# Dressing a Helix for DSS4: A Minibinder, One Step at a Time

Our target was DSS4 from the yeast family Saccharomycetaceae, a protein best known in budding yeast for helping the Rab GTPase Sec4 release its nucleotide. The binder was a helical minibinder of 82 residues.

Target sequence: MVKAICSFEDCRGTIATASKTRTISLPNTVFEKFQLLERREKSAQSQEKHDFLIVEDVWDFDNIGVSRNIRPENDDDPRIEITDENLDEVVTFEHNGNTWTIEKCTRYLICAECDKGPIGIVCQVKNDKGEEKVVYLLSLSSLQLV

Starting binder sequence: PNRRELLKLIRFILLPASSSEYFKQNPEFVEVLDRILDKAERSDGEEIELTEEQMKVLLKVREAFKGREKLMRMFRKAFGEQ

Co-folded model of the target and the binder:
Amino acid sequence: MVKAICSFEDCRGTIATASKTRTISLPNTVFEKFQLLERREKSAQSQEKHDFLIVEDVWDFDNIGVSRNIRPENDDDPRIEITDENLDEVVTFEHNGNTWTIEKCTRYLICAECDKGPIGIVCQVKNDKGEEKVVYLLSLSSLQLV
Amino acid sequence: PNRRELLKLIRFILLPASSSEYFKQNPEFVEVLDRILDKAERSDGEEIELTEEQMKVLLKVREAFKGREKLMRMFRKAFGEQ
């Protein structure tokens, strides 16, 4: 059993259980355009995709919270609000035998113990059969796996 | 209620607000919860004073999700229940 935890040394709160079946691959632009927190150093090598943990049942979270805005590192800057403009391209992913398209992202995900983030996003997704659901996507670059 | 524990509670409750049938049937409760969150985030105090309306909404949510023990623990921590 692998756990995703808050990567801040003075927190390390458990967020959720991780596994390959709960891991999806999204374009790097999702990580960048939603300004998700980078806690793991990346190779100088180019990376087009980022791994995200997908959670479908809110009761699977150990420690998580939502926010509509994120406090920037510089307190003089305005809070960063989630908007439809963050996602300016069509984003799809494969999960459980279906292809899902991200239709809208409504809230950021943060660590509820230390309030740091964003470590993910709450998204409404739709498949090619017209089925809709809400998913909770956690950036594995924003968390630590143990 | 305690400010820190109330923040944890509200931020967790708002997760199902996007997907739960309960909140689809009671969308006005989401607006109240967002107002509590904003109040708690902006406060300097260790305790948050809730209006009668805000407290009624929290109690209805507590009852609706009574079978979720994790959420019940969060309510107990926020309100110091015996």

Every structure in this talk was a computed model, and every change in binding was a prediction model's judgement of the interface, not a measurement.

## The site and the starting interface

The target offered a greasy patch built from Val58, Trp59, Ile64, Val66, Val134 and Tyr136. Around it lay charge: Arg68 and Arg107 were positive, while Glu113 and Asp115 were negative.

The binder covered this mostly with helix 1. Its Phe12, Leu14 and Leu15 met the greasy patch, while Arg4, Lys8 and Arg11 faced the acidic side. Asp34, in helix 3, paired with the target's Arg107. Phe65, Arg68 and Leu71 of the binder gathered around the target's Trp59, next to Lys70.

At each step, replacements were made in the parent sequence, meaning the best design so far.

## D34E and R68E

The first step made two replacements, D34E in helix 3 and R68E in the loop before helix 5. The pair was predicted to be deleterious, so the parent sequence stayed as it was. Asp34 had paired with the target's Arg107, and the longer Glu34 reached both Arg68 and Arg107. Residue 68 kept its contact with the target's Trp59 despite its reversed charge. Contacts by the binder's Leu14 and Ser18 were lost, which may have outweighed the extra ion pair.

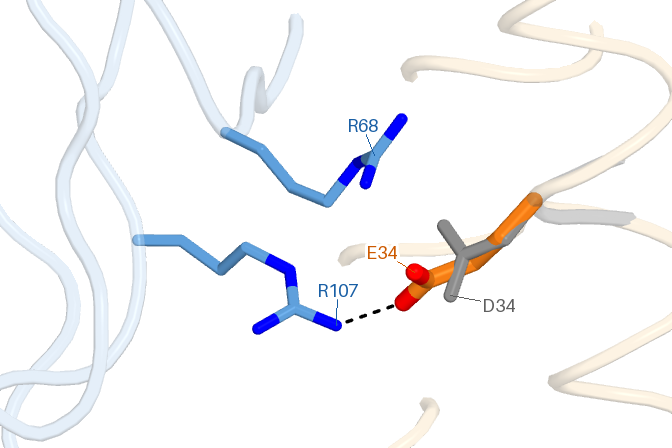
D34E, with the old side chain gray, the new one orange, and the target's Arg68 and Arg107 blue. Here and below, any dashes link polar atoms that lie close in one sampled model; the description keeps to bonds found in a majority of the models.

## S19Q and R68K

Next came S19Q, near the end of helix 1, together with R68K. Computed binding went down, and neither replacement was kept. Ser19 had touched the target's Val134 and hydrogen-bonded to Tyr136. Gln19 kept both and added a hydrogen bond to the backbone of Glu56, while Lys68 still lay against Trp59. Only Ser18's contact with Val134 disappeared, so the contacts don't really explain the drop.

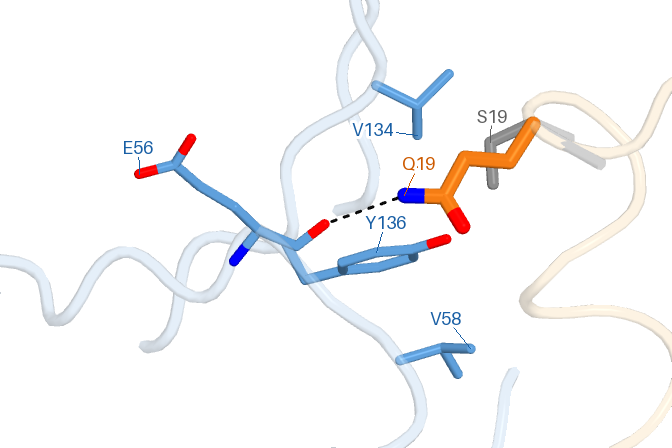
S19Q beside the target's Glu56, Val58, Val134 and Tyr136.

## R11K and L14F

Two helix 1 replacements followed, R11K and L14F. This variant was less likely to bind, by the model, and the parent sequence was retained. Arg11 had touched Gly65 and Ile110, shared a backbone pairing with Val66 and bridged to Asp115; Lys11 kept only the salt bridge. Leu14 had rested on Val66 and Arg107, whereas Phe14 made just a faint contact with Val66. One plausible reading is that the bulkier aromatic ring fitted poorly, but the two changes were never separated.

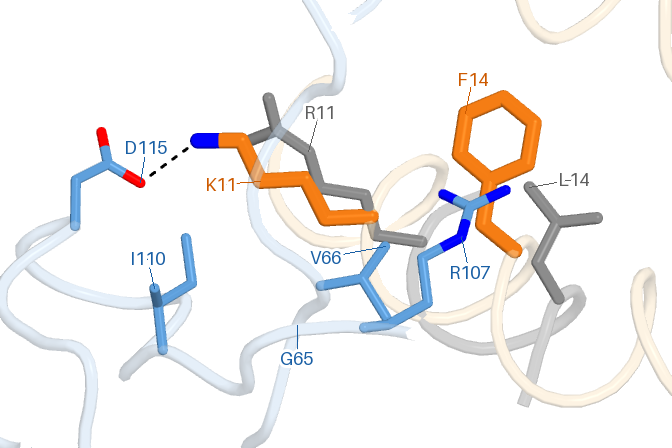
R11K and L14F with the target's Gly65, Val66, Arg107, Ile110 and Asp115.

## R4N, S18V, D34Q and R68K

This step carried four replacements: R4N and S18V in helix 1, D34Q in helix 3, and R68K in the loop. The variant was expected to be a much weaker binder, and all four were dropped. The model could not place it reliably, so its new contacts are unknown. In the parent sequence, Arg4 bridged to the target's Asp115 and Asp34 to Arg107. R4N and D34Q removed both charges, a likely part of the loss, though the blame can't be divided.

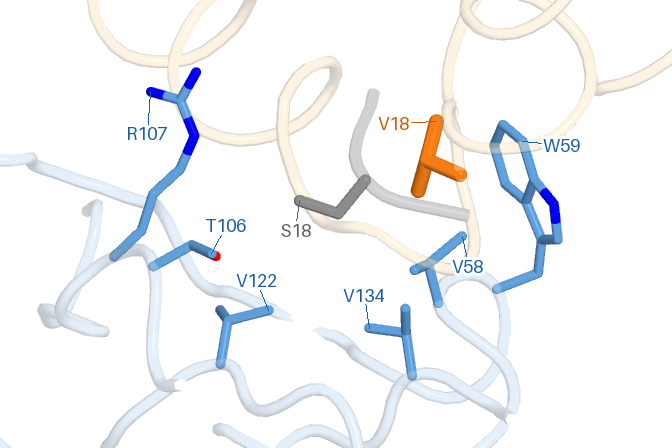
S18V, laid onto the earlier design's pose, near the target's Val58, Trp59, Thr106, Arg107, Val122 and Val134.

## E41K

Here a single replacement, E41K, stood alone in helix 3. It was predicted to be strongly deleterious, and Glu41 remained. That residue had only grazed the target's Ser67, and the variant gave no trustworthy pose to inspect. Reversing the charge was the obvious chemical change, but the old contact was too slight to account for so large a fall.

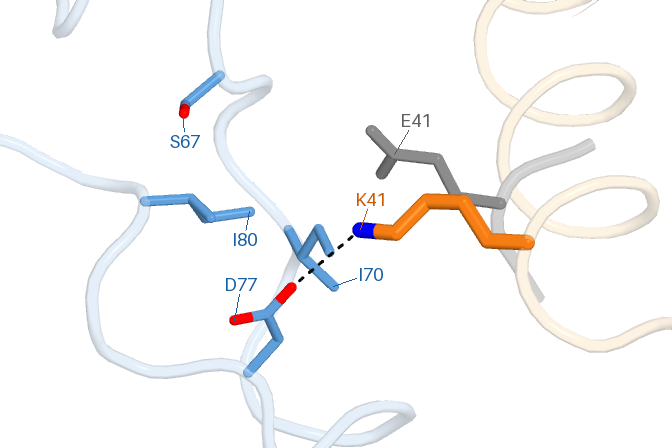
E41K with the target's Ser67, Ile70, Asp77 and Ile80.

## R4E, R11Q, F12M and L15I

Four replacements then landed together on helix 1: R4E, R11Q, F12M and L15I. Computed binding went down sharply, leaving the parent sequence untouched. Arg4 and Arg11 had both bridged to the target's Asp115. R4E put a negative charge near that acidic residue and R11Q removed a positive one, so lost attraction probably contributed. Phe12 and Leu15 had covered the greasy patch, but with no dependable model of the variant, their share stayed unknown.

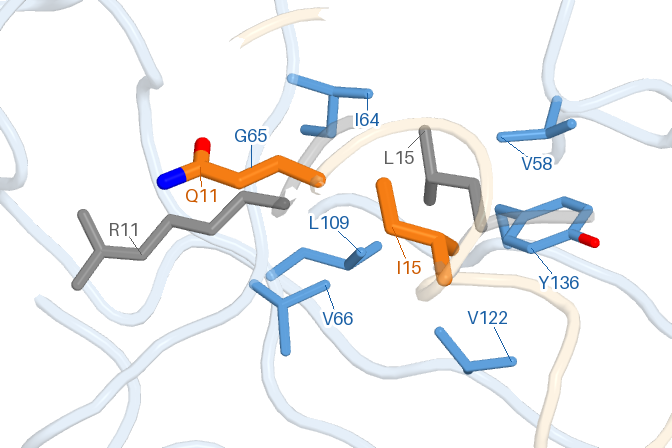
L15I and R11Q near the target's Val58, Ile64, Gly65, Val66, Leu109, Val122 and Tyr136.

## F12N, L14E, D34W and R68G

The next set was F12N and L14E in helix 1, D34W in helix 3, and R68G in the loop. In silico, the variant underperformed the parent by a wide margin, and nothing was carried forward. Phe12 had nestled against the target's Trp59 and Ile64, and Leu14 against Val66 and Arg107. Putting a polar and a charged side chain at those greasy contacts plausibly hurt. The predicted placement was too uncertain to show what replaced them.

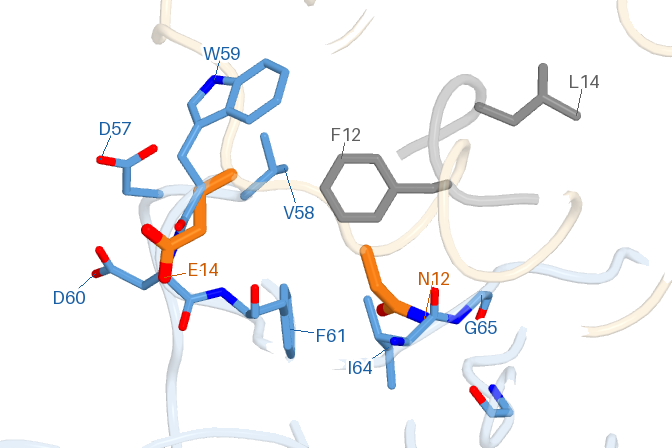
F12N and L14E, laid onto the earlier design's pose, near the target's Asp57, Val58, Trp59, Asp60, Phe61, Ile64, Gly65 and Ile110.

## R4Y and R11K

Two helix 1 positions changed in this step, through R4Y and R11K. The result was expected to be a weaker binder, so both arginines stayed. Tyr4 kept a hydrogen bond to the backbone of the target's Glu113 but, being uncharged, lost the salt bridge with Asp115. Lys11 held on to its own bridge to Asp115, its contact with Ile110 and the backbone pairing with Val66. The missing charge at position 4 may therefore have mattered more, though the pair was tested only together.

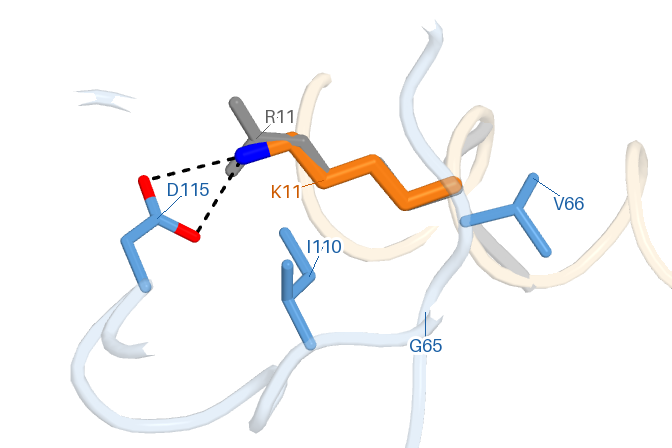
R11K with the target's Gly65, Val66, Ile110 and Asp115.

## P16M and F65Y

This step paired P16M, in helix 1, with F65Y, in helix 4. The variant outperformed its parent in silico, and both replacements were carried forward. Pro16 had touched only the target's Val58, while Met16 reached Val58 and Trp59. Tyr65 kept the contact with Trp59 that Phe65 had made. The longer, greasy Met16 offers a sensible explanation, but F65Y came along with it and may have shared in the gain.

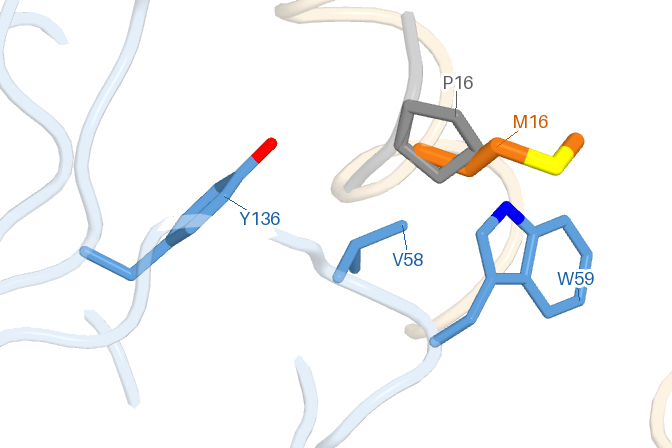
P16M beside the target's Val58, Trp59 and Tyr136.

## R11A

With Met16 and Tyr65 now in the parent sequence, R11A was made alone. It was predicted to be neutral, and Arg11 was kept. Ala11 gave up the salt bridge with the target's Asp115 and the hydrogen bonds to Val66, retaining contact with Gly65 and Val66. Elsewhere, Leu14, Leu15 and Ser18 gained contacts while Phe12 and Ser19 lost some. Those shifts perhaps balanced out; either way, the model did not depend on the charge here.

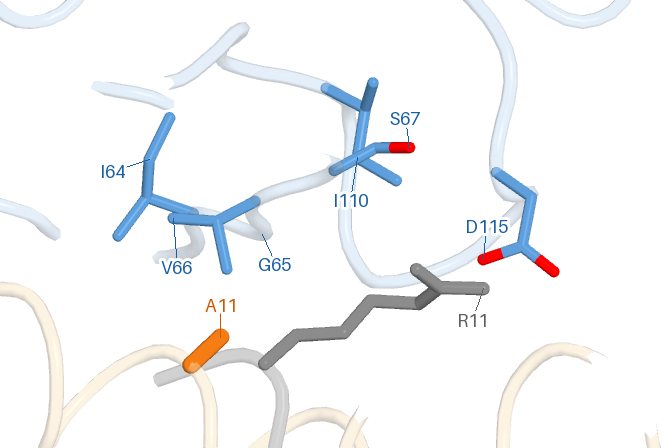
R11A near the target's Ile64, Gly65, Val66, Ser67, Ile110 and Asp115.

## S19I and K70Y

Two ends of the interface changed at once, with S19I in helix 1 and K70Y in helix 5. The variant was far less likely to bind, by the model, and was set aside. Ile19 touched Val58 and Val134 of the target but could not keep Ser19's hydrogen bond to Tyr136. Tyr70 bonded to the backbone of Asp62, where Lys70 had used that of Phe61. Losing a polar partner for Tyr136 may have counted, yet it hardly explains the scale of the drop.

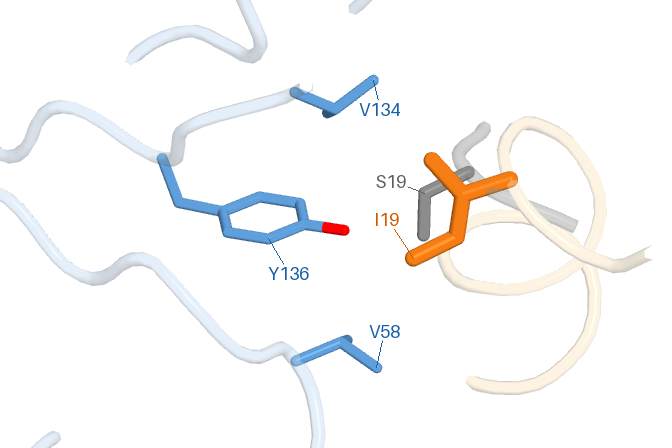
S19I with the target's Val58, Val134 and Tyr136.

## R68Y and K70R

Neighboring positions were replaced next, R68Y in the loop and K70R in helix 5. Together they were predicted to be deleterious, so Arg68 and Lys70 returned. On paper both looked well placed: Tyr68 stayed against the target's Trp59, and Arg70 touched Trp59 and Asp62 while bonding to the backbone of Phe61 and Asp62. However, the binder's Tyr65 lost its contact with Trp59. Crowding by the larger side chains is one possible cause.

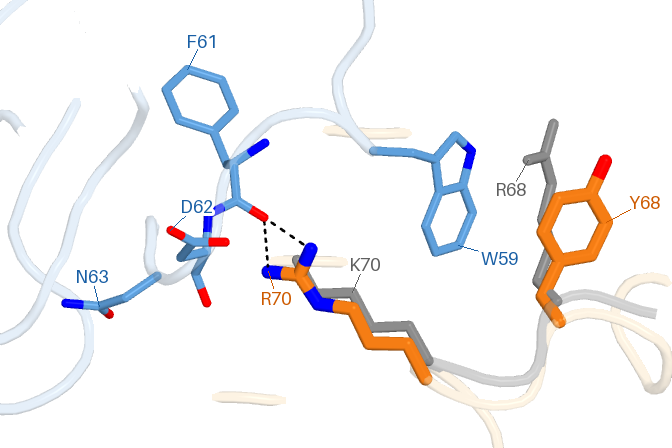
K70R and R68Y around the target's Trp59, Phe61, Asp62 and Asn63.

## L15A

A single replacement followed in the middle of helix 1, L15A. Computed binding went up, and Ala15 joined the parent sequence. This one was surprising on its face, because Leu15 had touched Val58, Ile64, Val66, Leu109 and Tyr136 of the target, and Ala15 gave up all those side-chain contacts. In return, its backbone hydrogen-bonded to Tyr136, and Lys70 bonded to the backbone of Asp62. The smaller side chain may have relieved crowding, but the contacts alone don't prove it.

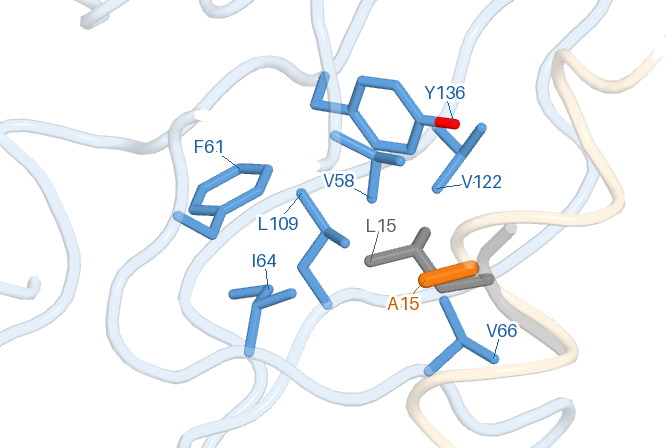
L15A near the target's Val58, Phe61, Ile64, Val66, Leu109, Val122 and Tyr136.

## R73K

R73K, in helix 5, was the only replacement in this step. The model expected no real change, and Arg73 was retained. Neither side chain had a steady contact with the target, and the positive charge was preserved, which fits the flat result.

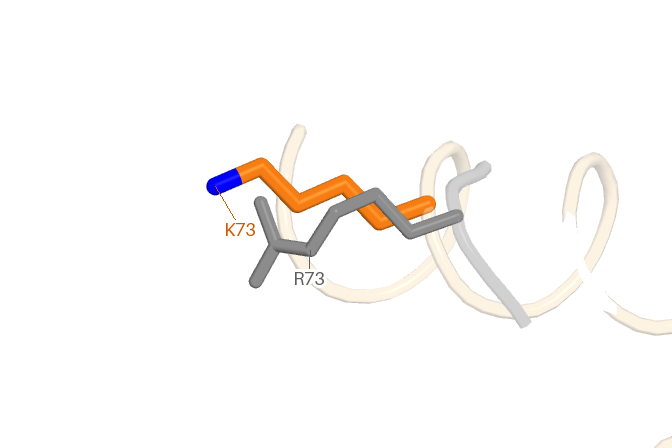
R73K, where no target residue was close enough to be drawn.

## R11K, F12L, S18V and L37V

Three helix 1 replacements, R11K, F12L and S18V, came with L37V in helix 3. The variant was expected to bind far more weakly, and the parent sequence held. Phe12 had pressed against the target's Val58, Trp59 and Ile64; Leu12 only skimmed them. Val18 did gain contact with Val122 and Val134, which evidently was not enough. Loss of the aromatic ring at position 12 is a reasonable suspect, though not an isolated one.

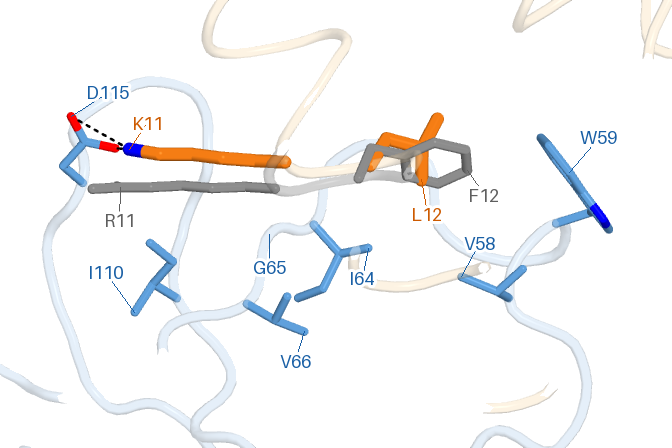
R11K and F12L with the target's Val58, Trp59, Ile64, Gly65, Val66, Ile110 and Asp115.

## S18A, E49V, E52D and R68K

This step combined S18A in helix 1, E49V in a loop, E52D in helix 4, and R68K. It was predicted to be beneficial, and all four replacements were carried forward. Ala18 grazed Val122, Val134 and Tyr136 of the target much as Ser18 had. Lys68 kept the contact with Trp59, while positions 49 and 52 had no steady contact before or after. Leu14 regained Val66, but the contacts don't show which replacement helped.

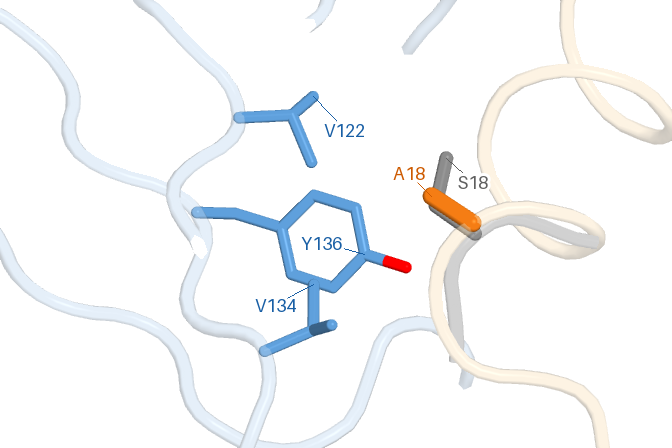
S18A beside the target's Val122, Val134 and Tyr136.

## K8L, M16F, D38E and K68D

The last step brought K8L and M16F in helix 1, D38E in helix 3, and K68D in the loop. The variant underperformed heavily in silico, and none of it was kept. Lys8 had bridged to the target's Glu113; Leu8 touched Ala112 instead. Phe16 matched Met16's contacts with Val58 and Trp59, and Asp68 still met Trp59. Losing the positive charge opposite Glu113 probably hurt, but four changes arrived together.

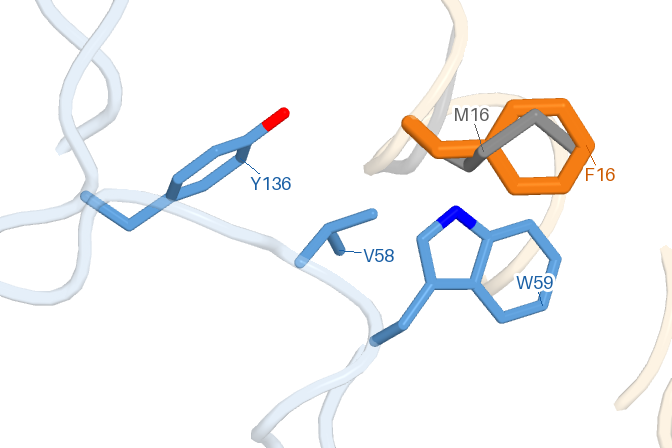
M16F with the target's Val58, Trp59 and Tyr136.

## The final design

The overall best was therefore the parent sequence that entered that last step. It carried L15A, P16M, S18A, E49V, E52D, F65Y and R68K, and was predicted to bind far better than the start.

Final binder sequence: PNRRELLKLIRFILAMAASSEYFKQNPEFVEVLDRILDKAERSDGEEIVLTDEQMKVLLKVREAYKGKEKLMRMFRKAFGEQ

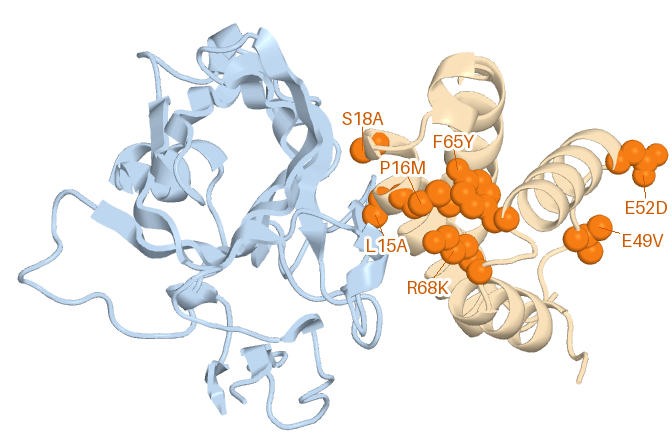
The whole final complex, with the target pale blue, the binder pale orange, and the side chains that differ from the start as orange spheres.

## What this target wants from a binder

The predictions favored a helix 1 with two characters. Toward the target's Glu113 and Asp115, they favored positive charge at positions 4 and 8; every variant that removed it fell, though always in company. Position 11 was more forgiving, since alanine alone was neutral.

Toward the greasy patch, they favored Phe12 and Leu14, with every substitute tried there sitting in a losing combination. Size was not always welcome: Ala15 was the one gain isolated to a single replacement. Met16 and Ala18 arrived in winning combinations, and Ser19 kept its polar link to Tyr136.

Around Trp59, Tyr65 served well alongside Met16. Lys68 appeared in both losing and winning sets, so its own value is unsettled, while Lys70 was best left alone on this evidence. In helix 3, the predictions favored keeping Asp34 opposite Arg107, and above all Glu41, whose reversal to lysine was costly by itself. The things to avoid were reversed charges, polar groups in the greasy patch, and the assumption that more contacts must mean stronger predicted binding.